# Mutations in an antibody Fv against a Bacillaceae glyoxalase/bleomycin resistance protein/dioxygenase

The target is a glyoxalase/bleomycin resistance protein/dioxygenase from Bacillaceae: MVLKRLDTVCLMVKDIERAGCWYEKSLDLKEVFRGNGYRVLAPEAGGVPITLEEGVPESGGSYPIFFVENAEQVHDALKQRGVKTSAVQTDKDNRFFDFWDPDGNRMQVCYYIE

The starting Fv, with its heavy and light chains each numbered sequentially, is: VH: DVQLQESGPSLVKPSQTLSLTCSVTGDSITSSLWSWIRKFPGNRLEYMGFVFDEWKNKYNPSLKSRISITRDTSKNQYYLDLNSVTTEDTATYYCANLVDDYWGQGTLVTVSA VL: DIVLTQSPATLSVTPGNSVSLSCRASQSVSDAVHWYQQKSHESPRLLIKYASQSISGIPSRFSGSGSGTDFTLSINSVETEDFGMYFCQQRFDMQITFGGGTKLEIK

This is the structural model for those sequences.
């Protein structure tokens, strides 16, 4: 048995049309594909895409973390767009904060010196 | 200002491999729908396939035994290889990013003995 | 295996009149149909995405409708710059195919 790659991360959303619009406008993701009850969106810079699937959102557990070049700048931009965020936190060389979509899906932004 | 440019031979003999390059400037080849499309004489378009990232691609089933689409991010290029061509593969070949609607100008490839 | 059938194959119109172009899918593709224009010696250009969504920079006289298997591109008050080929494309469930095209020509 060989797992080839992490292909996507699925997030459950209550309303696929509203959520798709939110992810494109708030996070600047680009929709790549659409099917029955799902939409696949990729970050503008590339990487593993997010799949939105219509259903019952789940809290806790696993959540995606996005790497950014400047956590404070992204935090300010998300707040200006009305996105629910935590405060920016620092852990030695790491800067990070949580944010949520309208359905309560938790996500995180991180920065660390590479 | 993103530009895509096809390059490669304009004449290929039957049974050979058609190899084309798409060079991208003004944007990086990130994970997306980096596609090849061809237009046959008579103006019919055929979607050939895409490369999404280093590992993920998908091909038109009618071509899947003959086609390979790959990329090289260090050169900011992606490629088409079409094996065992016949005269029915004569077409204008386009590279395109379907997410952002960027297209190359197209290159005519003639397959002839 | 999703086939898109476009009709009519050729549509002759006097500038200023309105037209509708048809695209029929062999099975449901939800709203995952896009419309492209290709003028002579040019690359295709996206006009409408997801059956009815507008594209920035495309004249408002272009509109789309439909869902499932039947889709329509409408051009209100055709202009001389609109003549050329029109293609529908579906992107349902990670499959991509084109229709056979409709040629829009001056009457």
């Amino acid at each position: 048995m060989v797992l080839k790659r992490l292909d996507t991360v699925c997030l459950m959303v209550k309303d696929i049309e509203r959520a798709g619009c939110w992810y494109e406008k708030s996070l600047d993701l680009k929709e790549v594909f659409r099917g029955n009850g799902y939409r696949v969106l990729a970050p503008e810079a590339g990487g593993v895409p997010i799949t939105l699937e219509e259903g019952v959102p789940e809290s806790g557990g696993s959540y995606p973390i996005f790497f950014v070049e400047n956590a404070e700048q992204v935090h300010d931009a998300l707040k200006q767009r009305g996105v629910k965020t935590s405060a920016v936190q620092t852990d030695k060389d790491n800067r990070f904060f949580d944010f949520w979509d309208p359905d309560g899906n938790r996500m995180q932004v991180c920065y660390y010196i590479e | 200002d993103v530009q895509l440019q096809e390059s490669g031979p304009s004449l290929v003999k039957p049974s050979q491999t058609l190899s084309l390059t798409c060079s991208v400037t003004g944007d990086s080849i990130t994970s997306s729908l980096w596609s090849w499309i061809r237009k046959f004489p008579g103006n019919r378009l055929e979607y050939m396939g895409f490369v999404f990232d280093e590992w993920k691609n998908k091909y038109n089933p009618s071509l899947k035994s003959r086609i390979s689409i790959t990329r090289d991010t260090s050169k900011n290029q992606y490629y088409l290889d079409l094996n065992s061509v016949t005269t029915e593969d004569t077409a204008t070949y386009y590279c395109a990013n379907l997410v952002d609607d960027y297209w190359g100008q197209g290159t005519l490839v003639t397959v002839s003995a | 295996d999703i086939v898109l059938t476009q009709s009519p194959a050729t549509l002759s119109v006097t500038p200023g009149n309105s037209v509708s172009l048809s695209c029929r899918a062999s099975q449901s593709v939800s709203d995952a149909v896009h419309w492209y224009q290709q003028k002579s010696h040019e690359s295709p250009r996206l006009l409408i995405k997801y059956a009815s969504q507008s594209i920035s920079g495309i004249p408002s006289r272009f509109s789309g409708s439909g869902s499932g298997t039947d889709f329509t591109l409408s051009i209100n008050s055709v202009e001389t710059e609109d003549f050329g080929m029109y293609f529908c494309q579906q992107r349902f469930d990670m499959q991509i195919t084109f229709g056979g095209g409709t040629k829009l020509e001056i009457k």

All structures and effects on binding described here are computational predictions, not measurements.

## Round 1: heavy Ser31His

With heavy Ser31His in CDR-H1, the binder is predicted to hold the target less firmly. The serine grazes target Ala42, Gly46 and Gly47, whereas the histidine variant cannot be placed reliably. The ring may be too bulky beside this glycine-rich loop. The starting design remains the template, the best design so far.

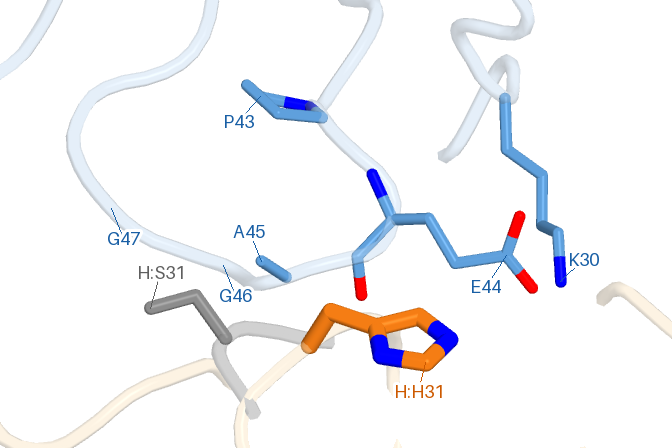
Heavy Ser31His near target Glu44 to Gly47, with the old side chain gray, the new one orange and target residues blue. Throughout, dashed lines are the polar contacts of just the one model drawn; the discussion ignores those that don't recur across predictions.

## Round 2: light Met94Tyr

When it comes to light Met94Tyr in CDR-L3, predicted binding gets better. Methionine rests against target Phe33, while tyrosine also reaches Tyr38 and Val40, and light Ala32 gains contact with target Arg34. The aromatic ring probably covers this hydrophobic strand surface more fully. The variant becomes the template.

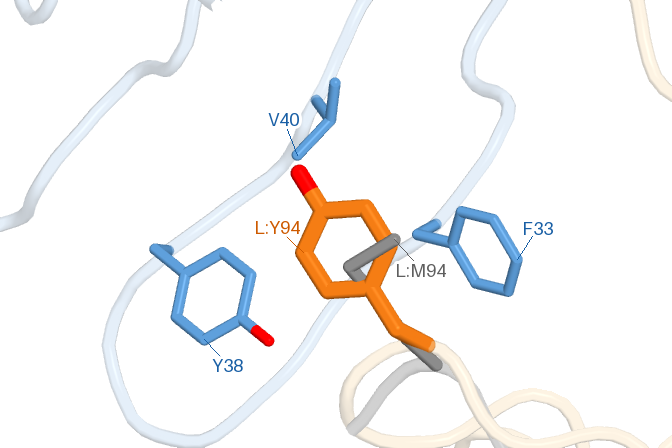
Light Met94Tyr with target Phe33, Tyr38 and Val40.

## Round 3: light Arg91Lys

As for light Arg91Lys in CDR-L3, the design is expected to bind about as well as before. Arginine skims target Phe33 and Arg34, whereas lysine settles against Phe33. Elsewhere, heavy Ser31 gains a hydrogen bond to the target Glu44 backbone and light Phe92 meets target Arg34, but heavy Thr30 loses its packing against target Ala45. The template is unchanged.

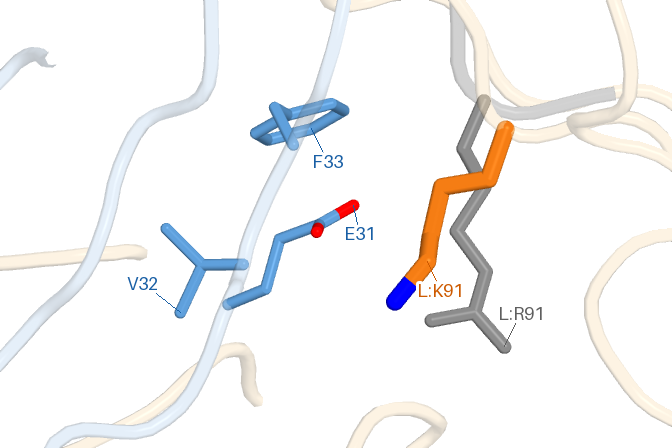
Light Arg91Lys with target Glu31, Val32 and Phe33.

## Round 4: heavy Phe50Leu

The heavy Phe50Leu variant, in CDR-H2, is predicted to be a severely impaired binder. Phenylalanine lies against target Phe33, and with leucine no reliable complex emerges. Since leucine is also hydrophobic, the size and flat face of the ring probably matter. The phenylalanine stays.

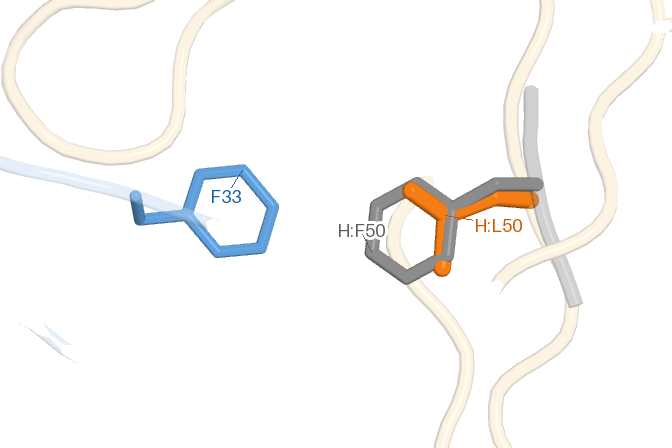
Heavy Phe50Leu with target Phe33.

## Round 5: heavy Asp100Trp, light Ala32Asp and light Phe92Asn

For heavy Asp100Trp (CDR-H3), light Ala32Asp (CDR-L1) and light Phe92Asn (CDR-L3) together, computed binding moves sharply downward. In the template, the aspartate forms a salt bridge with target Lys30, the alanine contacts target Arg34, and the phenylalanine covers target Gly35 and Asn36. The variant's placement is uncertain, and no single mutation can be blamed. All three are discarded.

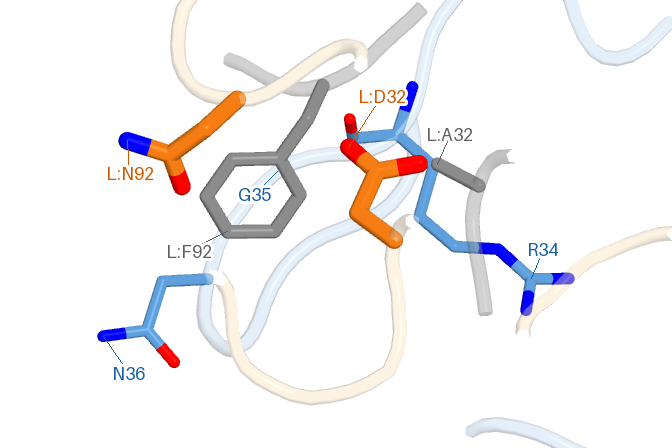
Light Phe92Asn and Ala32Asp with target Arg34, Gly35 and Asn36.

## Round 6: light Tyr50Lys

Introduced into the template, light Tyr50Lys in CDR-L2 greatly loosens predicted binding. Tyrosine hydrogen-bonds to target Glu31 and lies against both Glu31 and Arg34. The lysine variant has no dependable geometry. Although lysine could pair with the glutamate, it lacks the ring and may be repelled by the arginine. The tyrosine is kept.

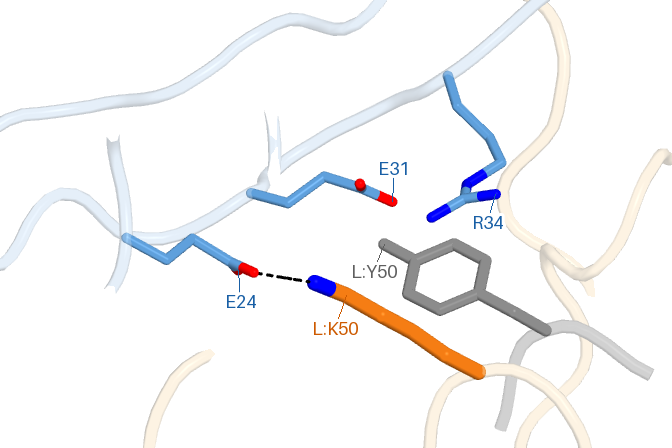
Light Tyr50Lys with target Glu24, Glu31 and Arg34.

## Round 7: light Asp93Gly

With light Asp93Gly in CDR-L3, the modelled binder holds the target less firmly. The main-chain hydrogen bond with target Arg34 survives, but the bond to target Tyr38 disappears. Light Tyr94 also loses its packing against that tyrosine, as does heavy Leu33 against target Val32. The aspartate, which is retained, may therefore help position its neighbours.

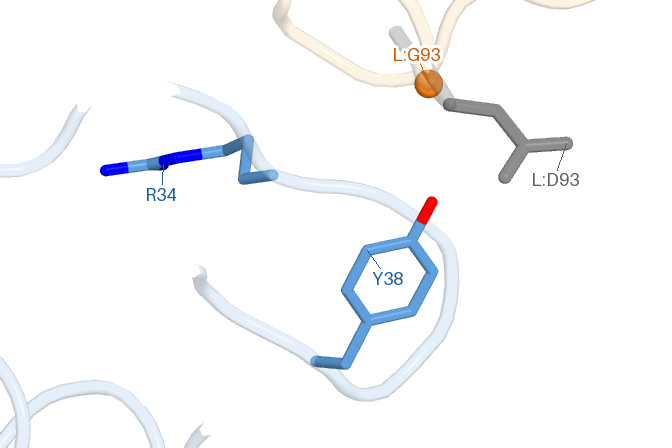
Light Asp93Gly with target Arg34 and Tyr38.

## Round 8: light Asp31His

In the case of light Asp31His in CDR-L1, predicted binding gets worse. Aspartate makes a salt bridge with target Arg34, which a largely neutral histidine is unlikely to replace, although the new complex is too uncertain to inspect. The template stands.

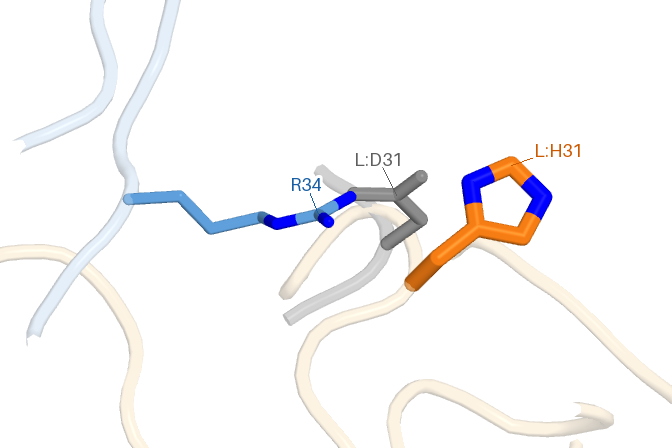
Light Asp31His with target Arg34.

## Round 9: light Tyr94Trp

As for light Tyr94Trp in CDR-L3, the binder ends up with about the same predicted affinity. Tryptophan keeps the packing with target Phe33 and Val40 but not Tyr38, and heavy Lys56 no longer leans on target Arg5. Either aromatic side chain seems to suit this patch, and the template keeps tyrosine.

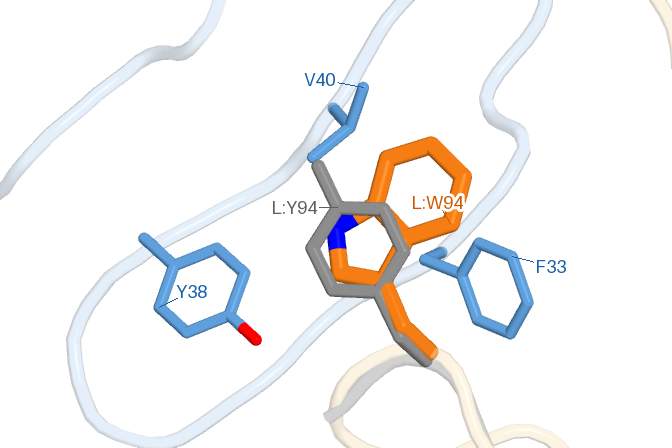
Light Tyr94Trp with target Phe33, Tyr38 and Val40.

## Round 10: heavy Ser31Gly, heavy Glu54Gly and light Arg91Lys

The variant combining heavy Ser31Gly, heavy Glu54Gly and light Arg91Lys is predicted to be an improved binder, and becomes the template. In the previous template, heavy Ser31 contacts target Gly46 and hydrogen-bonds to the Gly47 backbone, whereas glycine only brushes that loop. In CDR-H2, heavy Glu54 has no lasting contact, and its replacement grazes target Arg5 and Leu6. Light Lys91 exchanges arginine's glancing contacts for packing against target Phe33 and a hydrogen bond to the Val32 backbone.

Heavy Trp55 also shifts from target Arg5 to Phe33 and the Asp7 backbone, and heavy Thr30 now hydrogen-bonds to the target Ala45 backbone. Because the lysine alone is neutral in round 3, the glycines probably contribute, perhaps by letting the loops resettle, but their shares cannot be separated.

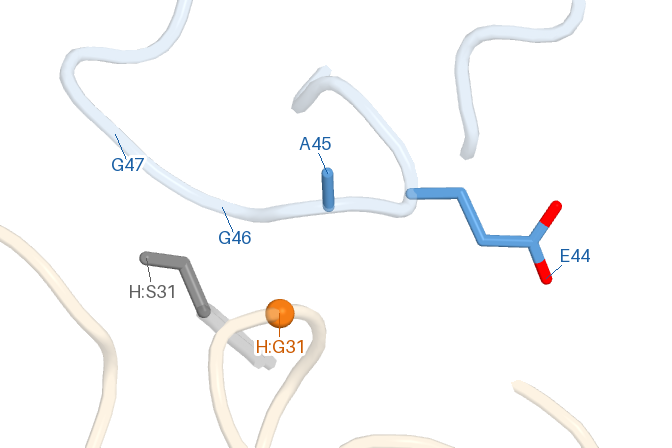
Heavy Ser31Gly with target Glu44, Ala45, Gly46 and Gly47.

## Round 11: light Asp31Tyr

For light Asp31Tyr in CDR-L1, computed binding moves downward. The salt bridge with target Arg34 gives way to a faint contact. Light Tyr94 loses target Val40, though light Phe92 gains target Asn36. Together with the histidine result, this suggests that the negative charge matters, and the aspartate stays.

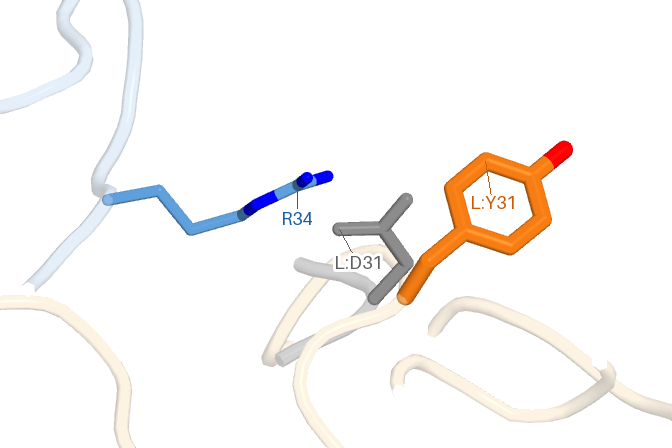
Light Asp31Tyr with target Arg34.

## Round 12: heavy Gly54Glu, light Lys91Asp and light Tyr94Met

Built into the template, heavy Gly54Glu, light Lys91Asp and light Tyr94Met loosen predicted binding. The glutamate finds no stable partner, the aspartate loses the bond to target Val32 and only skims Phe33 and Arg34, and the methionine gives up target Tyr38 and Val40. Heavy Trp55 also returns to target Arg5. Round 2 suggests that losing the tyrosine contributes, though nothing is isolated here. None is carried forward.

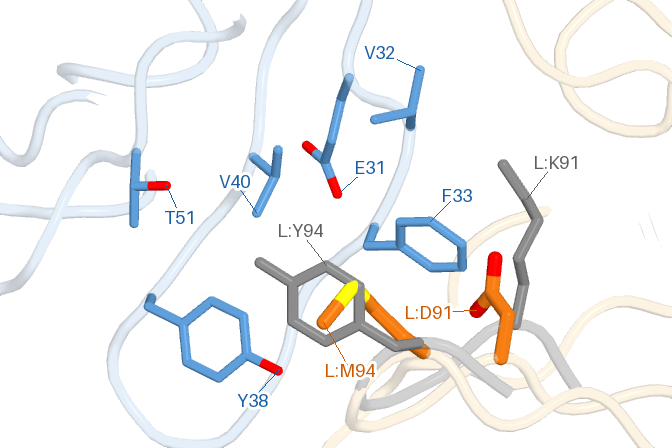
Light Tyr94Met and Lys91Asp with target Val32, Phe33, Tyr38 and Val40.

## Round 13: heavy Asp53Tyr

With heavy Asp53Tyr in CDR-H2, the binder is predicted to hold the target more firmly. Aspartate hydrogen-bonds to the target Gly47 backbone. Tyrosine instead bonds to the target Leu6 backbone and lies across Asp7, Gly47, Val48 and Pro49. Bridging these loops, and removing a negative charge near target Asp7, plausibly outweighs losses elsewhere, including heavy Trp55's bond to the Asp7 backbone. The mutation joins the template.

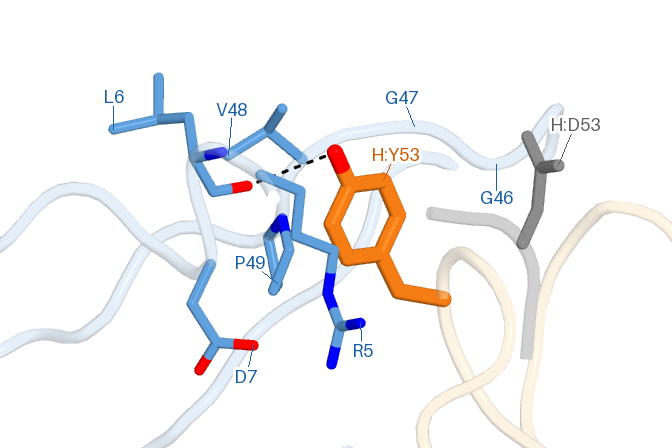
Heavy Asp53Tyr with target Arg5 to Asp7 and Gly46 to Pro49.

## Round 14: heavy Thr30Leu

When it comes to heavy Thr30Leu in CDR-H1, predicted binding stays about where it was. Threonine's hydrogen bond to the target Ala45 backbone is replaced by slight contact with Ala45 and Gly46, suggesting that the bond adds little. The template is unchanged.

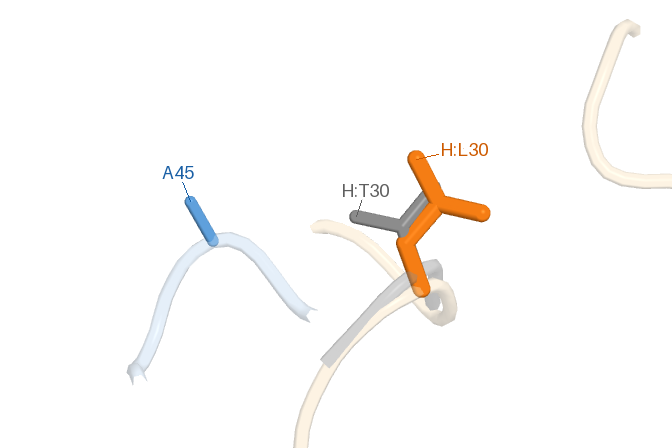
Heavy Thr30Leu with target Ala45.

## Round 15: heavy Leu33Ile

As for heavy Leu33Ile in CDR-H1, the design is expected to bind about as well as before. Leucine rests on target Phe33, and isoleucine, equal in size but branched nearer the backbone, also reaches Val32. The added contact brings no evident benefit, so the mutation is not adopted.

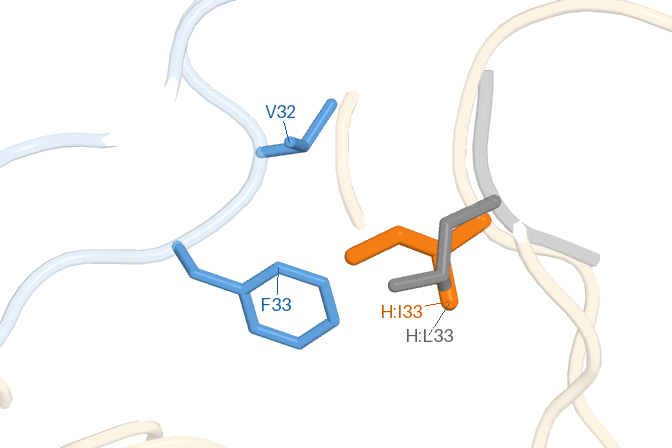
Heavy Leu33Ile with target Val32 and Phe33.

## Round 16: heavy Leu33Val

The heavy Leu33Val variant is predicted to be an improved binder, and becomes the template. Valine adds target Val32 to leucine's contact with Phe33, while light Ala32 loses its packing against target Arg34. Isoleucine reaches the same residues, so contacts alone do not explain the gain. The smaller side chain may simply fit more easily.

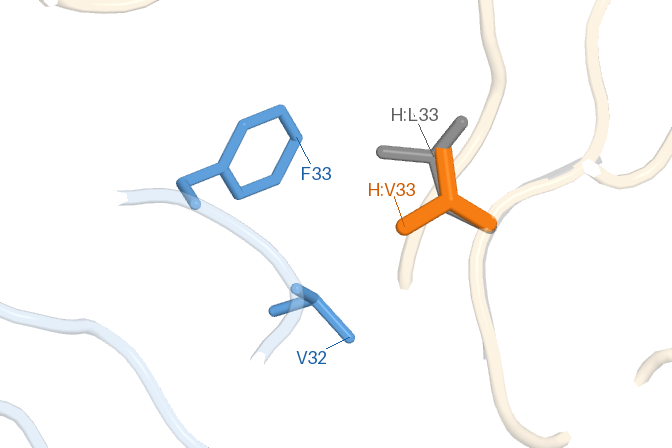
Heavy Leu33Val with target Val32 and Phe33.

## The final design and what the target favors

The best design carries heavy Ser31Gly, Leu33Val, Asp53Tyr and Glu54Gly with light Arg91Lys and Met94Tyr. It is predicted to bind far better than the starting Fv, through a confidently modelled interface.

Its sequence is: VH: DVQLQESGPSLVKPSQTLSLTCSVTGDSITGSVWSWIRKFPGNRLEYMGFVFYGWKNKYNPSLKSRISITRDTSKNQYYLDLNSVTTEDTATYYCANLVDDYWGQGTLVTVSA VL: DIVLTQSPATLSVTPGNSVSLSCRASQSVSDAVHWYQQKSHESPRLLIKYASQSISGIPSRFSGSGSGTDFTLSINSVETEDFGMYFCQQKFDYQITFGGGTKLEIK

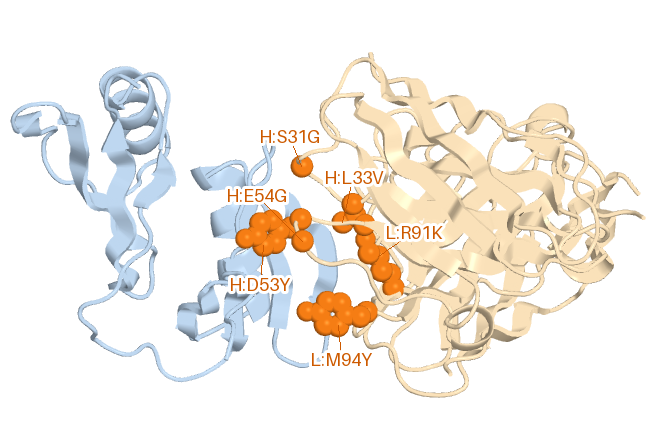
The final complex, with the target pale blue, the binder pale orange and side chains that differ from the start as orange spheres.

The predictions favor a largely aromatic surface around target Phe33, built from heavy Phe50, Phe52 and Trp55 and a tyrosine or tryptophan at light 94, with a compact valine at heavy 33. A tyrosine at heavy 53 extends this surface to the loops bearing target Asp7 and Pro49. Glycines at heavy 31 and 54 and lysine at light 91 are favored as a set, while heavy 30 accepts threonine or leucine.

Around this core, the predictions favor matched polar partners: light Asp31 for target Arg34, light Tyr50 for target Glu31, light Asp93 for target Tyr38 and, less certainly, heavy Asp100 for target Lys30. They argue against removing the ring at position 50 of either chain, giving up the aspartates at light 31 and 93, or placing a side chain as bulky as histidine at heavy 31.